# Mutating a minibinder against a Sphingomonas response regulator

The binder covered a surface of a Sphingomonas response regulator formed by one face of a helix and several neighboring loops, where a nonpolar patch was bordered by charged side chains. All structures and binding effects described here were computed, and however plausible, they remain unmeasured predictions.

Target sequence: MRNGYGNTILVVDDEERIRSIIGEHLDECGFKTVLACNGDDALLLVKKCPEIDLIITDVKMPGILNGFDFIESALASRPTLRTIIMSGFTDEAETRRHVAQRFLIKPFTMSYLENEVYGLLEIDS

Starting binder: QSPMERRYEELLKEQAKFKAAVARDRKARGPAARKGRPTAMEKDADLKEIFLEQLQAEIEEVKAQQ

In silico complex, binder last:
Amino acid sequence: MRNGYGNTILVVDDEERIRSIIGEHLDECGFKTVLACNGDDALLLVKKCPEIDLIITDVKMPGILNGFDFIESALASRPTLRTIIMSGFTDEAETRRHVAQRFLIKPFTMSYLENEVYGLLEIDS
Amino acid sequence: QSPMERRYEELLKEQAKFKAAVARDRKARGPAARKGRPTAMEKDADLKEIFLEQLQAEIEEVKAQQ
């Protein structure tokens, strides 16, 4: 049985290739994945899909909301969400690190991503 | 040194790290004649190249603001 069974992950990134790679990998782990290309659509999905357990988001996205702002808004709506930010800058990650439960500093491996997801969802691996 | 100049220098340092990592991946893989779903190693390499593209674009944005 795949370890991700019964959990749904929202992946938010404006880059389609990143969404596809990460989404397909998490699907192979047994997760159900939901994809969004910006923070506004992602917030709507959080509100419409109570089954979303965990969010993975990029920081830099088009529009007004960056990934930090999106996470803060999502948690205001549903405080029990588990949260991961993908970050390309160490300085900004240090100043706003507390916004999400985990930070994935680019570049990262799929194995590292899996381990952070499993840890947050308390899945033995 | 202004905050923008500091950011530019930081981005150049990150670019050098990414370029080295991408070069190592390309040397280890050769041209992909991949069939089916990519392996975890192939996904890691593909993501790294996309992240480098994003970093290069940000460097150009910062440069244009100077």

The 66-residue binder met the target mainly through its second helix, with additional contacts from its first helix and the connecting loop. Each mutant was made from the incumbent, the best design so far, and compared with it.

## Ile50Arg/Gln54Tyr

Binder Ile50 rested against target Glu15, Arg17 and Ile18, while Gln54 hydrogen-bonded to target Lys106. Predicted binding was far weaker after the two mutations. The mutant could not be placed reliably, leaving its contacts unknown, although a positive charge near target Arg17 may have been unwelcome.

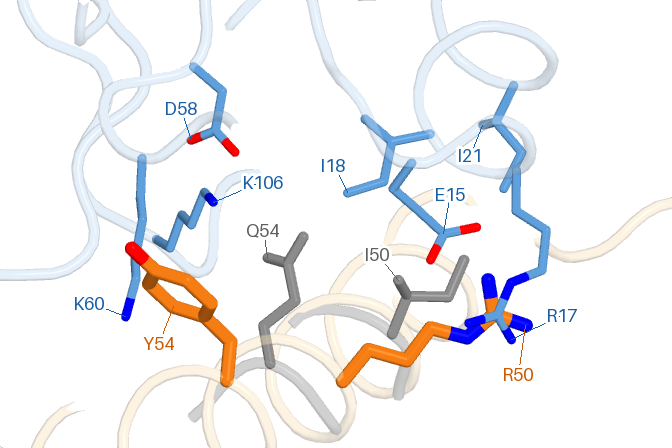
Ile50Arg/Gln54Tyr laid onto the earlier pose near target Glu15, Arg17, Ile18 and Lys106, with old side chains gray, new ones orange and target residues blue. These views use one predicted model apiece and draw its polar contacts as dashes; the text goes by what most predictions agree on, which may be fewer bonds.

## Glu10Met/Ala21Leu

Neither Glu10 nor Ala21, in the binder's first helix, touched the target consistently. The calculation favored this mutant, which became the incumbent. Met10 grazed target Phe89 and Asp91, Leu21 brushed Pro107, and binder Leu55 now reached Phe89. Extra nonpolar coverage may have helped, though neither mutation was tested alone.

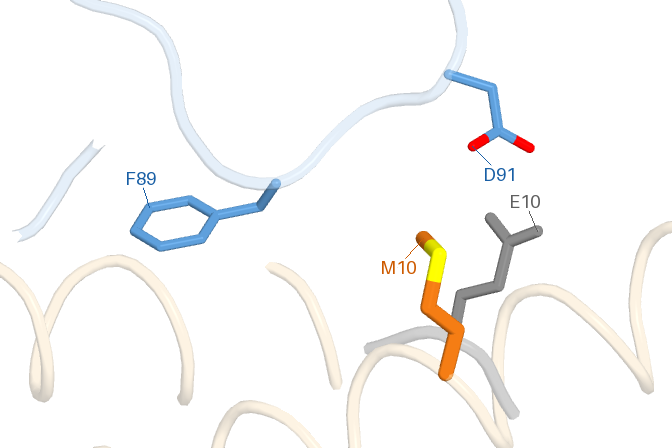
Glu10Met beside target Phe89 and Asp91.

## Asp44Ser/Lys48Pro

Binder Asp44 touched target Thr109 and hydrogen-bonded to the Met110 backbone; Lys48 lay against target Pro107. The pair was expected to reduce affinity greatly. The binder shifted, Ser44 bonded to target His25 instead, and Pro48 met Thr109. Losing the backbone bond or distorting the helix with proline could have been responsible.

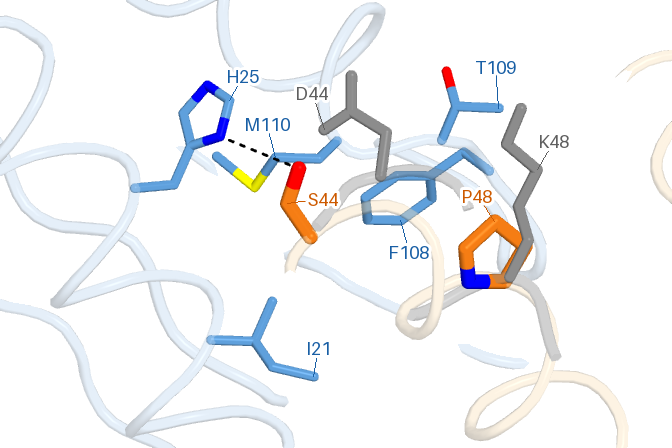
Asp44Ser/Lys48Pro near target His25, Thr109 and Met110, with the old binder laid onto the new pose.

## Phe51Leu/Glu58Gln

Binder Phe51 sat among target Ile18, Lys106, Pro107 and Phe108, and Glu58 formed a salt bridge with target Lys60. Predicted binding was weaker. Leu51 no longer reached Ile18, and Gln58 exchanged the bridge for a hydrogen bond to the target's Phe89 backbone. Reduced nonpolar bulk and the lost charge were both plausible costs.

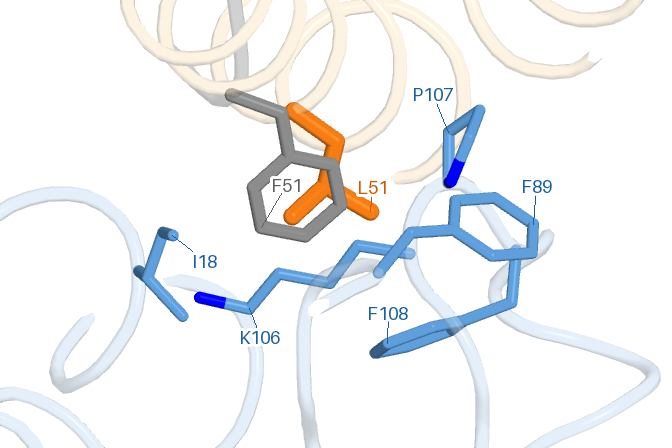
Phe51Leu among target Ile18, Lys106, Pro107 and Phe108.

## Phe51Trp/Leu55Phe

This mutant enlarged both binder Phe51, in the nonpolar patch, and Leu55, which touched target Phe89. Expected affinity was essentially unchanged. Trp51 kept target Lys106, Pro107 and Phe108 but lost Ile18, and Phe55 stayed on Phe89. The larger side chains found no new partners, though opposing effects could also have canceled.

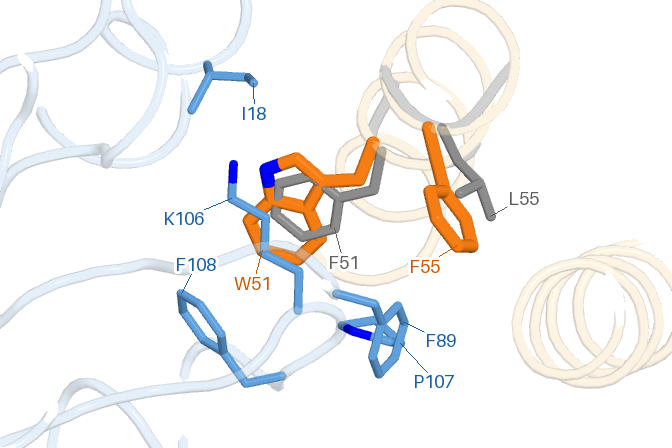
Phe51Trp/Leu55Phe with target Ile18, Phe89, Lys106, Pro107 and Phe108.

## Arg7Glu/Leu55Phe

Binder Arg7 hydrogen-bonded to the backbone of target Phe89, the residue Leu55 also touched. The calculation disfavored this combination. Phe55 retained its contact, but Glu7 only skimmed target Thr90. Glutamate cannot donate arginine's hydrogen bond, and its charge may have suited nearby target Asp91 poorly.

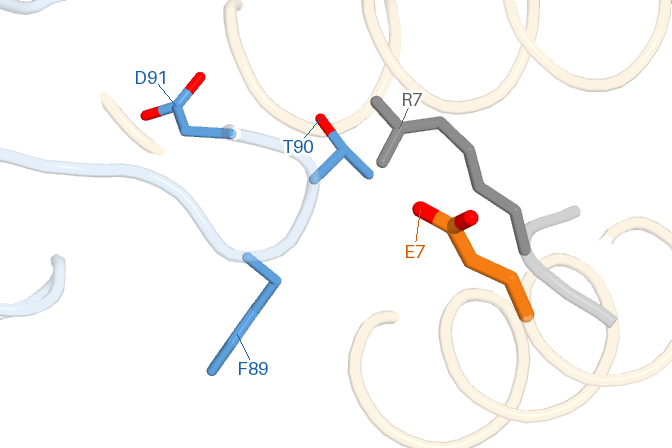
Arg7Glu near target Phe89, Thr90 and Asp91.

## Ala40Gly/Glu53Gln

Binder Ala40 lightly touched target His25 and Met110, while Glu53 formed a salt bridge with target Arg17. These mutations were expected to reduce affinity. Gly40 made no lasting contact, and Gln53 kept only a hydrogen bond to Arg17. Weaker charge attraction or glycine's tendency to loosen helices might explain this.

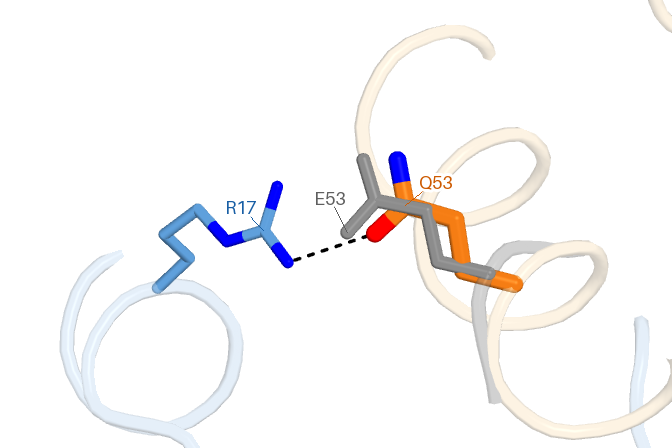
Glu53Gln beside target Arg17.

## Arg7Lys/Lys43Pro

Binder Arg7 bonded to the target's Phe89 backbone. Binder Lys43 lay across target Ile21, His25 and Met110, hydrogen-bonding to His25 and pairing with Glu28. The mutant's predicted binding was weaker. Lys7 disengaged, and Pro43 merely grazed Ile21 and Met110, probably because proline lacks both lysine's reach and its charge.

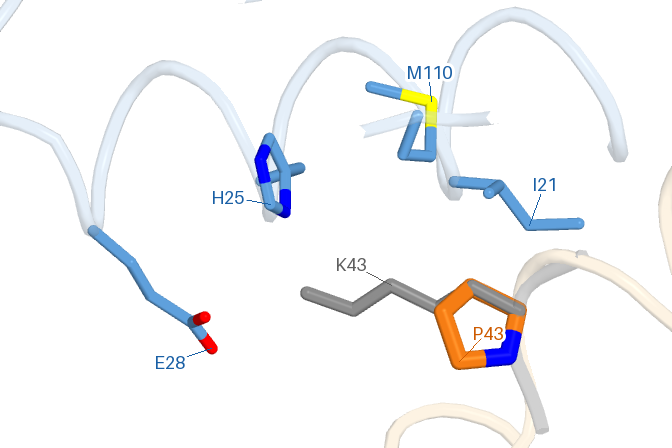
Lys43Pro near target Ile21, His25, Glu28 and Met110.

## Leu47Phe/Glu53Tyr

Binder Leu47 nestled against target Ile18, Ile21 and Met110, and Glu53 paired with target Arg17. The calculation showed no clear preference. Phe47 left Ile21 and spread toward Lys106, Pro107 and Phe108, while binder Phe51 lost Ile18 and Phe108, suggesting that the rings competed for space. Tyr53 hardly touched Arg17, so that salt bridge was dispensable or its loss was offset.

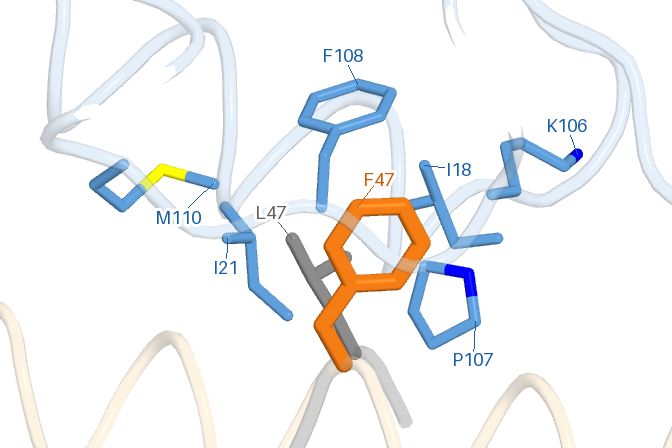
Leu47Phe among target Ile18, Ile21, Lys106, Pro107, Phe108 and Met110.

## Leu55Val

Binder Leu55, against target Phe89, was shortened to valine. This single mutation was expected to enhance affinity and gave a new incumbent. Val55 had no persistent target contact. Binder Met10 settled onto Phe89, while Arg7 and Leu11 left it. The smaller residue may have permitted a better fit, but the contacts alone did not explain the gain.

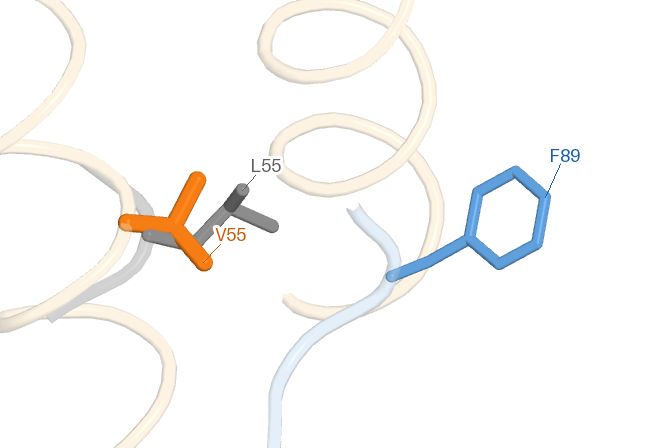
Leu55Val near target Phe89.

## Met10Arg/Phe18Leu

Binder Met10 now covered target Phe89, and binder Phe18 leaned on target Lys106 and Pro107. Predicted binding stayed about level. Arg10 formed a salt bridge with target Glu94, and Leu18 retained only Pro107. The new charge pair may have compensated for lost packing.

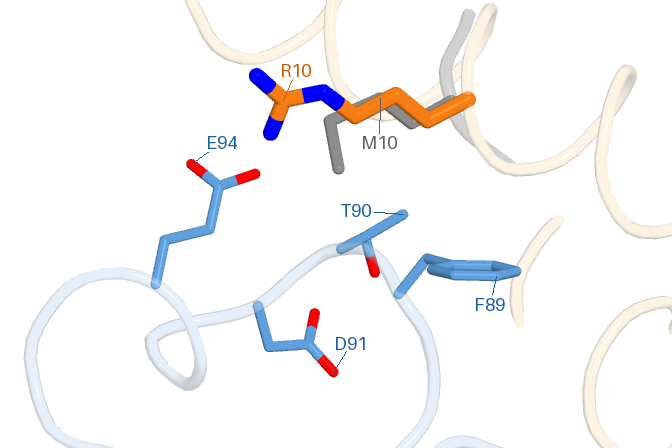
Met10Arg near target Phe89, Asp91 and Glu94.

## Phe18Asn/Leu47Ile

Binder Phe18 contacted target Lys106 and Pro107, while Leu47 touched target Ile18 and Ile21. The calculation strongly disfavored the mutant. Ile47 kept those partners and added Ile22 and Met110, but Asn18 scarcely reached Pro107. Removing nonpolar cover from that proline was the likelier cost, although isoleucine's branching might also have strained the helix.

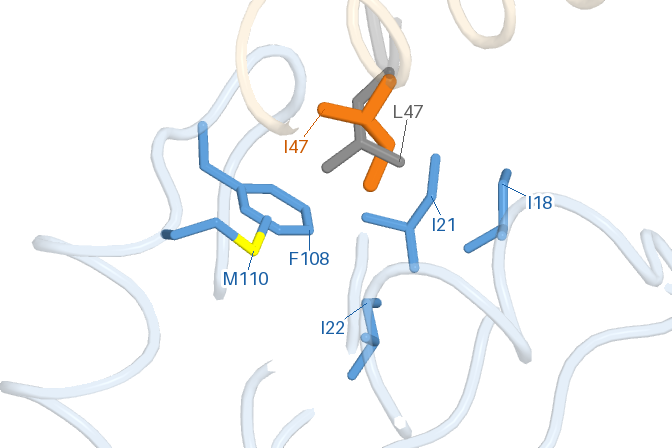
Leu47Ile among target Ile18, Ile21, Ile22 and Met110.

## Pro31Asn/Phe51Trp

Pro31, in the binder's loop, had no regular target contact; binder Phe51 touched target Ile18, Lys106, Pro107 and Phe108. Predicted binding was stronger, and both mutations entered the incumbent. Asn31 remained unengaged, Trp51 kept all but Ile18, and binder Leu47 regained target Met110. The broader ring may have fitted better here, but it had brought no gain alongside Phe55, and the loop change could have contributed.

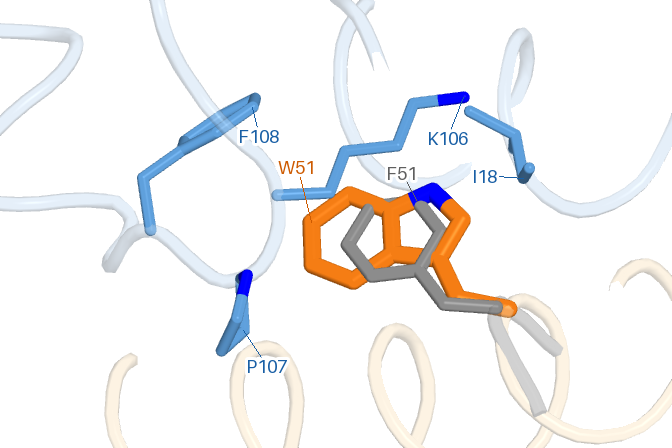
Phe51Trp with target Ile18, Lys106, Pro107 and Phe108.

## Phe18Ile/Lys43Arg

Binder Phe18 rested on target Lys106 and Pro107, and Lys43 spanned target Ile21, His25, Met110 and Glu28. Little change in affinity was expected. Ile18 of the binder held Pro107 alone. Arg43 lost Met110 but formed salt bridges with both target Glu24 and Glu28. Each replacement apparently preserved the useful chemistry, nonpolar at 18 and positive at 43.

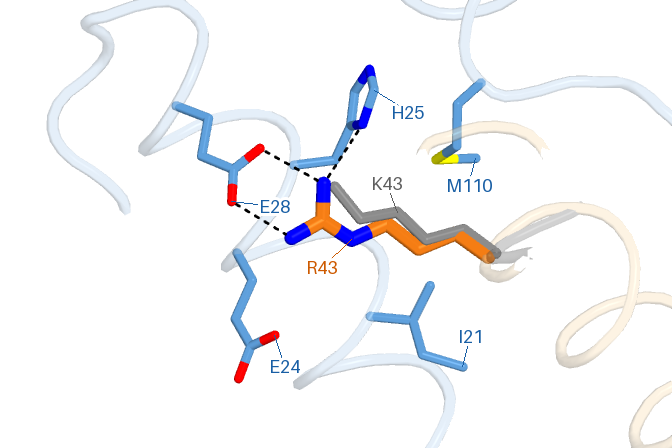
Lys43Arg near target Ile21, Glu24, His25, Glu28 and Met110.

## Phe18Trp/Lys43Tyr

The same binder residues, Phe18 on target Lys106 and Pro107 and Lys43 paired with target Glu28, were replaced by large aromatics. Weaker binding was predicted. Trp18 kept both partners, whereas Tyr43 lost Met110 and offered Glu24 and Glu28 hydrogen bonds without a salt bridge. The missing positive charge was a likely cause.

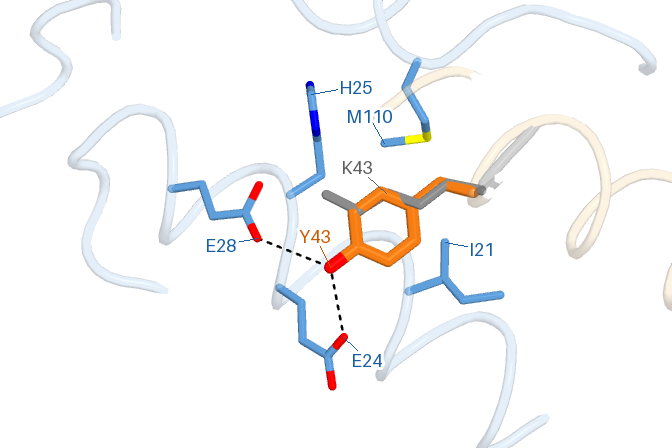
Lys43Tyr near target Ile21, Glu24, His25, Glu28 and Met110.

## Asp44Lys/Ile50Tyr

Binder Asp44 engaged target Thr109 and the Met110 backbone, and Ile50 fitted against target Glu15, Arg17 and Ile18. A large reduction in affinity was expected. The binder adopted a different pose, with Lys44 paired to target Glu24 and Tyr50 touching Arg17 and Ile18. Both mutants lacking Asp44 had moved, suggesting that it anchored the helix, though each carried another mutation.

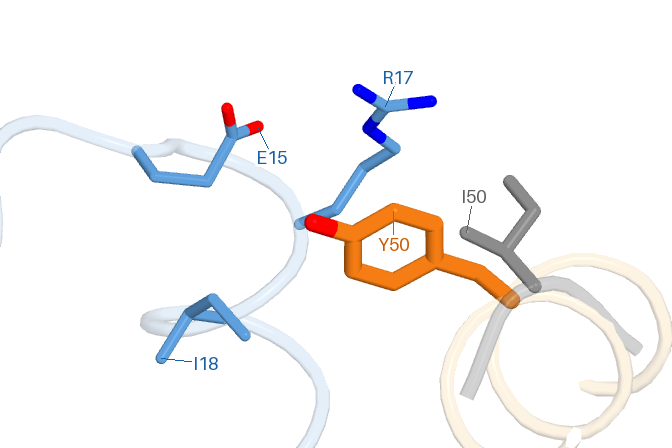
Ile50Tyr near target Glu15, Arg17 and Ile18, with the old binder laid onto the new pose.

## What the predictions favored

The best design carried Glu10Met/Ala21Leu/Pro31Asn/Phe51Trp/Leu55Val. Its interface was modelled with confidence, and its predicted binding was far stronger than the starting binder's.

Final binder: QSPMERRYEMLLKEQAKFKALVARDRKARGNAARKGRPTAMEKDADLKEIWLEQVQAEIEEVKAQQ

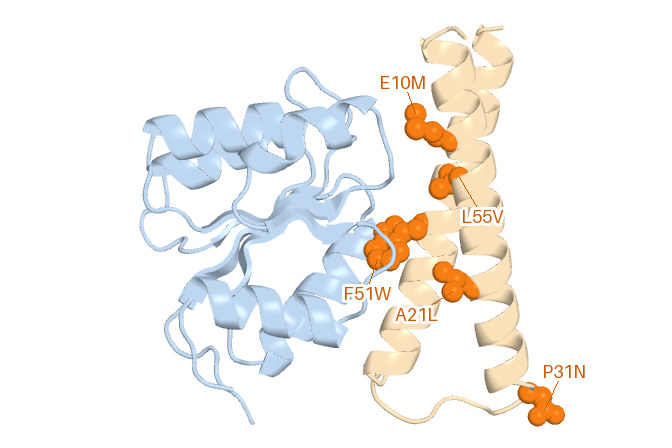
The final complex, with the target pale blue, the binder pale orange and the side chains that differ from the start as orange spheres.

The predictions favored a nonpolar center, with binder Leu47 and Ile50 against the target helix bearing Ile18 and Ile21, and an aromatic residue at 51 over target Lys106, Pro107 and Phe108. Binder position 18 suited a sizeable nonpolar side chain covering Pro107. Near target Phe89, Met10 supplied packing, and valine was preferred to leucine at 55.

Around this center, the calculation favored lysine or arginine at binder position 43 facing target Glu28, and Asp44 accepting a hydrogen bond from the target's Met110 backbone. Glu53 and Glu58 complemented target Arg17 and Lys60, though the case for requiring them was weaker.

Disfavored mutants put proline or glycine in the second helix, made position 18 small and polar, removed the charge at 43, or replaced Asp44 or Ile50. Because those mutations came in pairs, the evidence against any one of them remained indirect.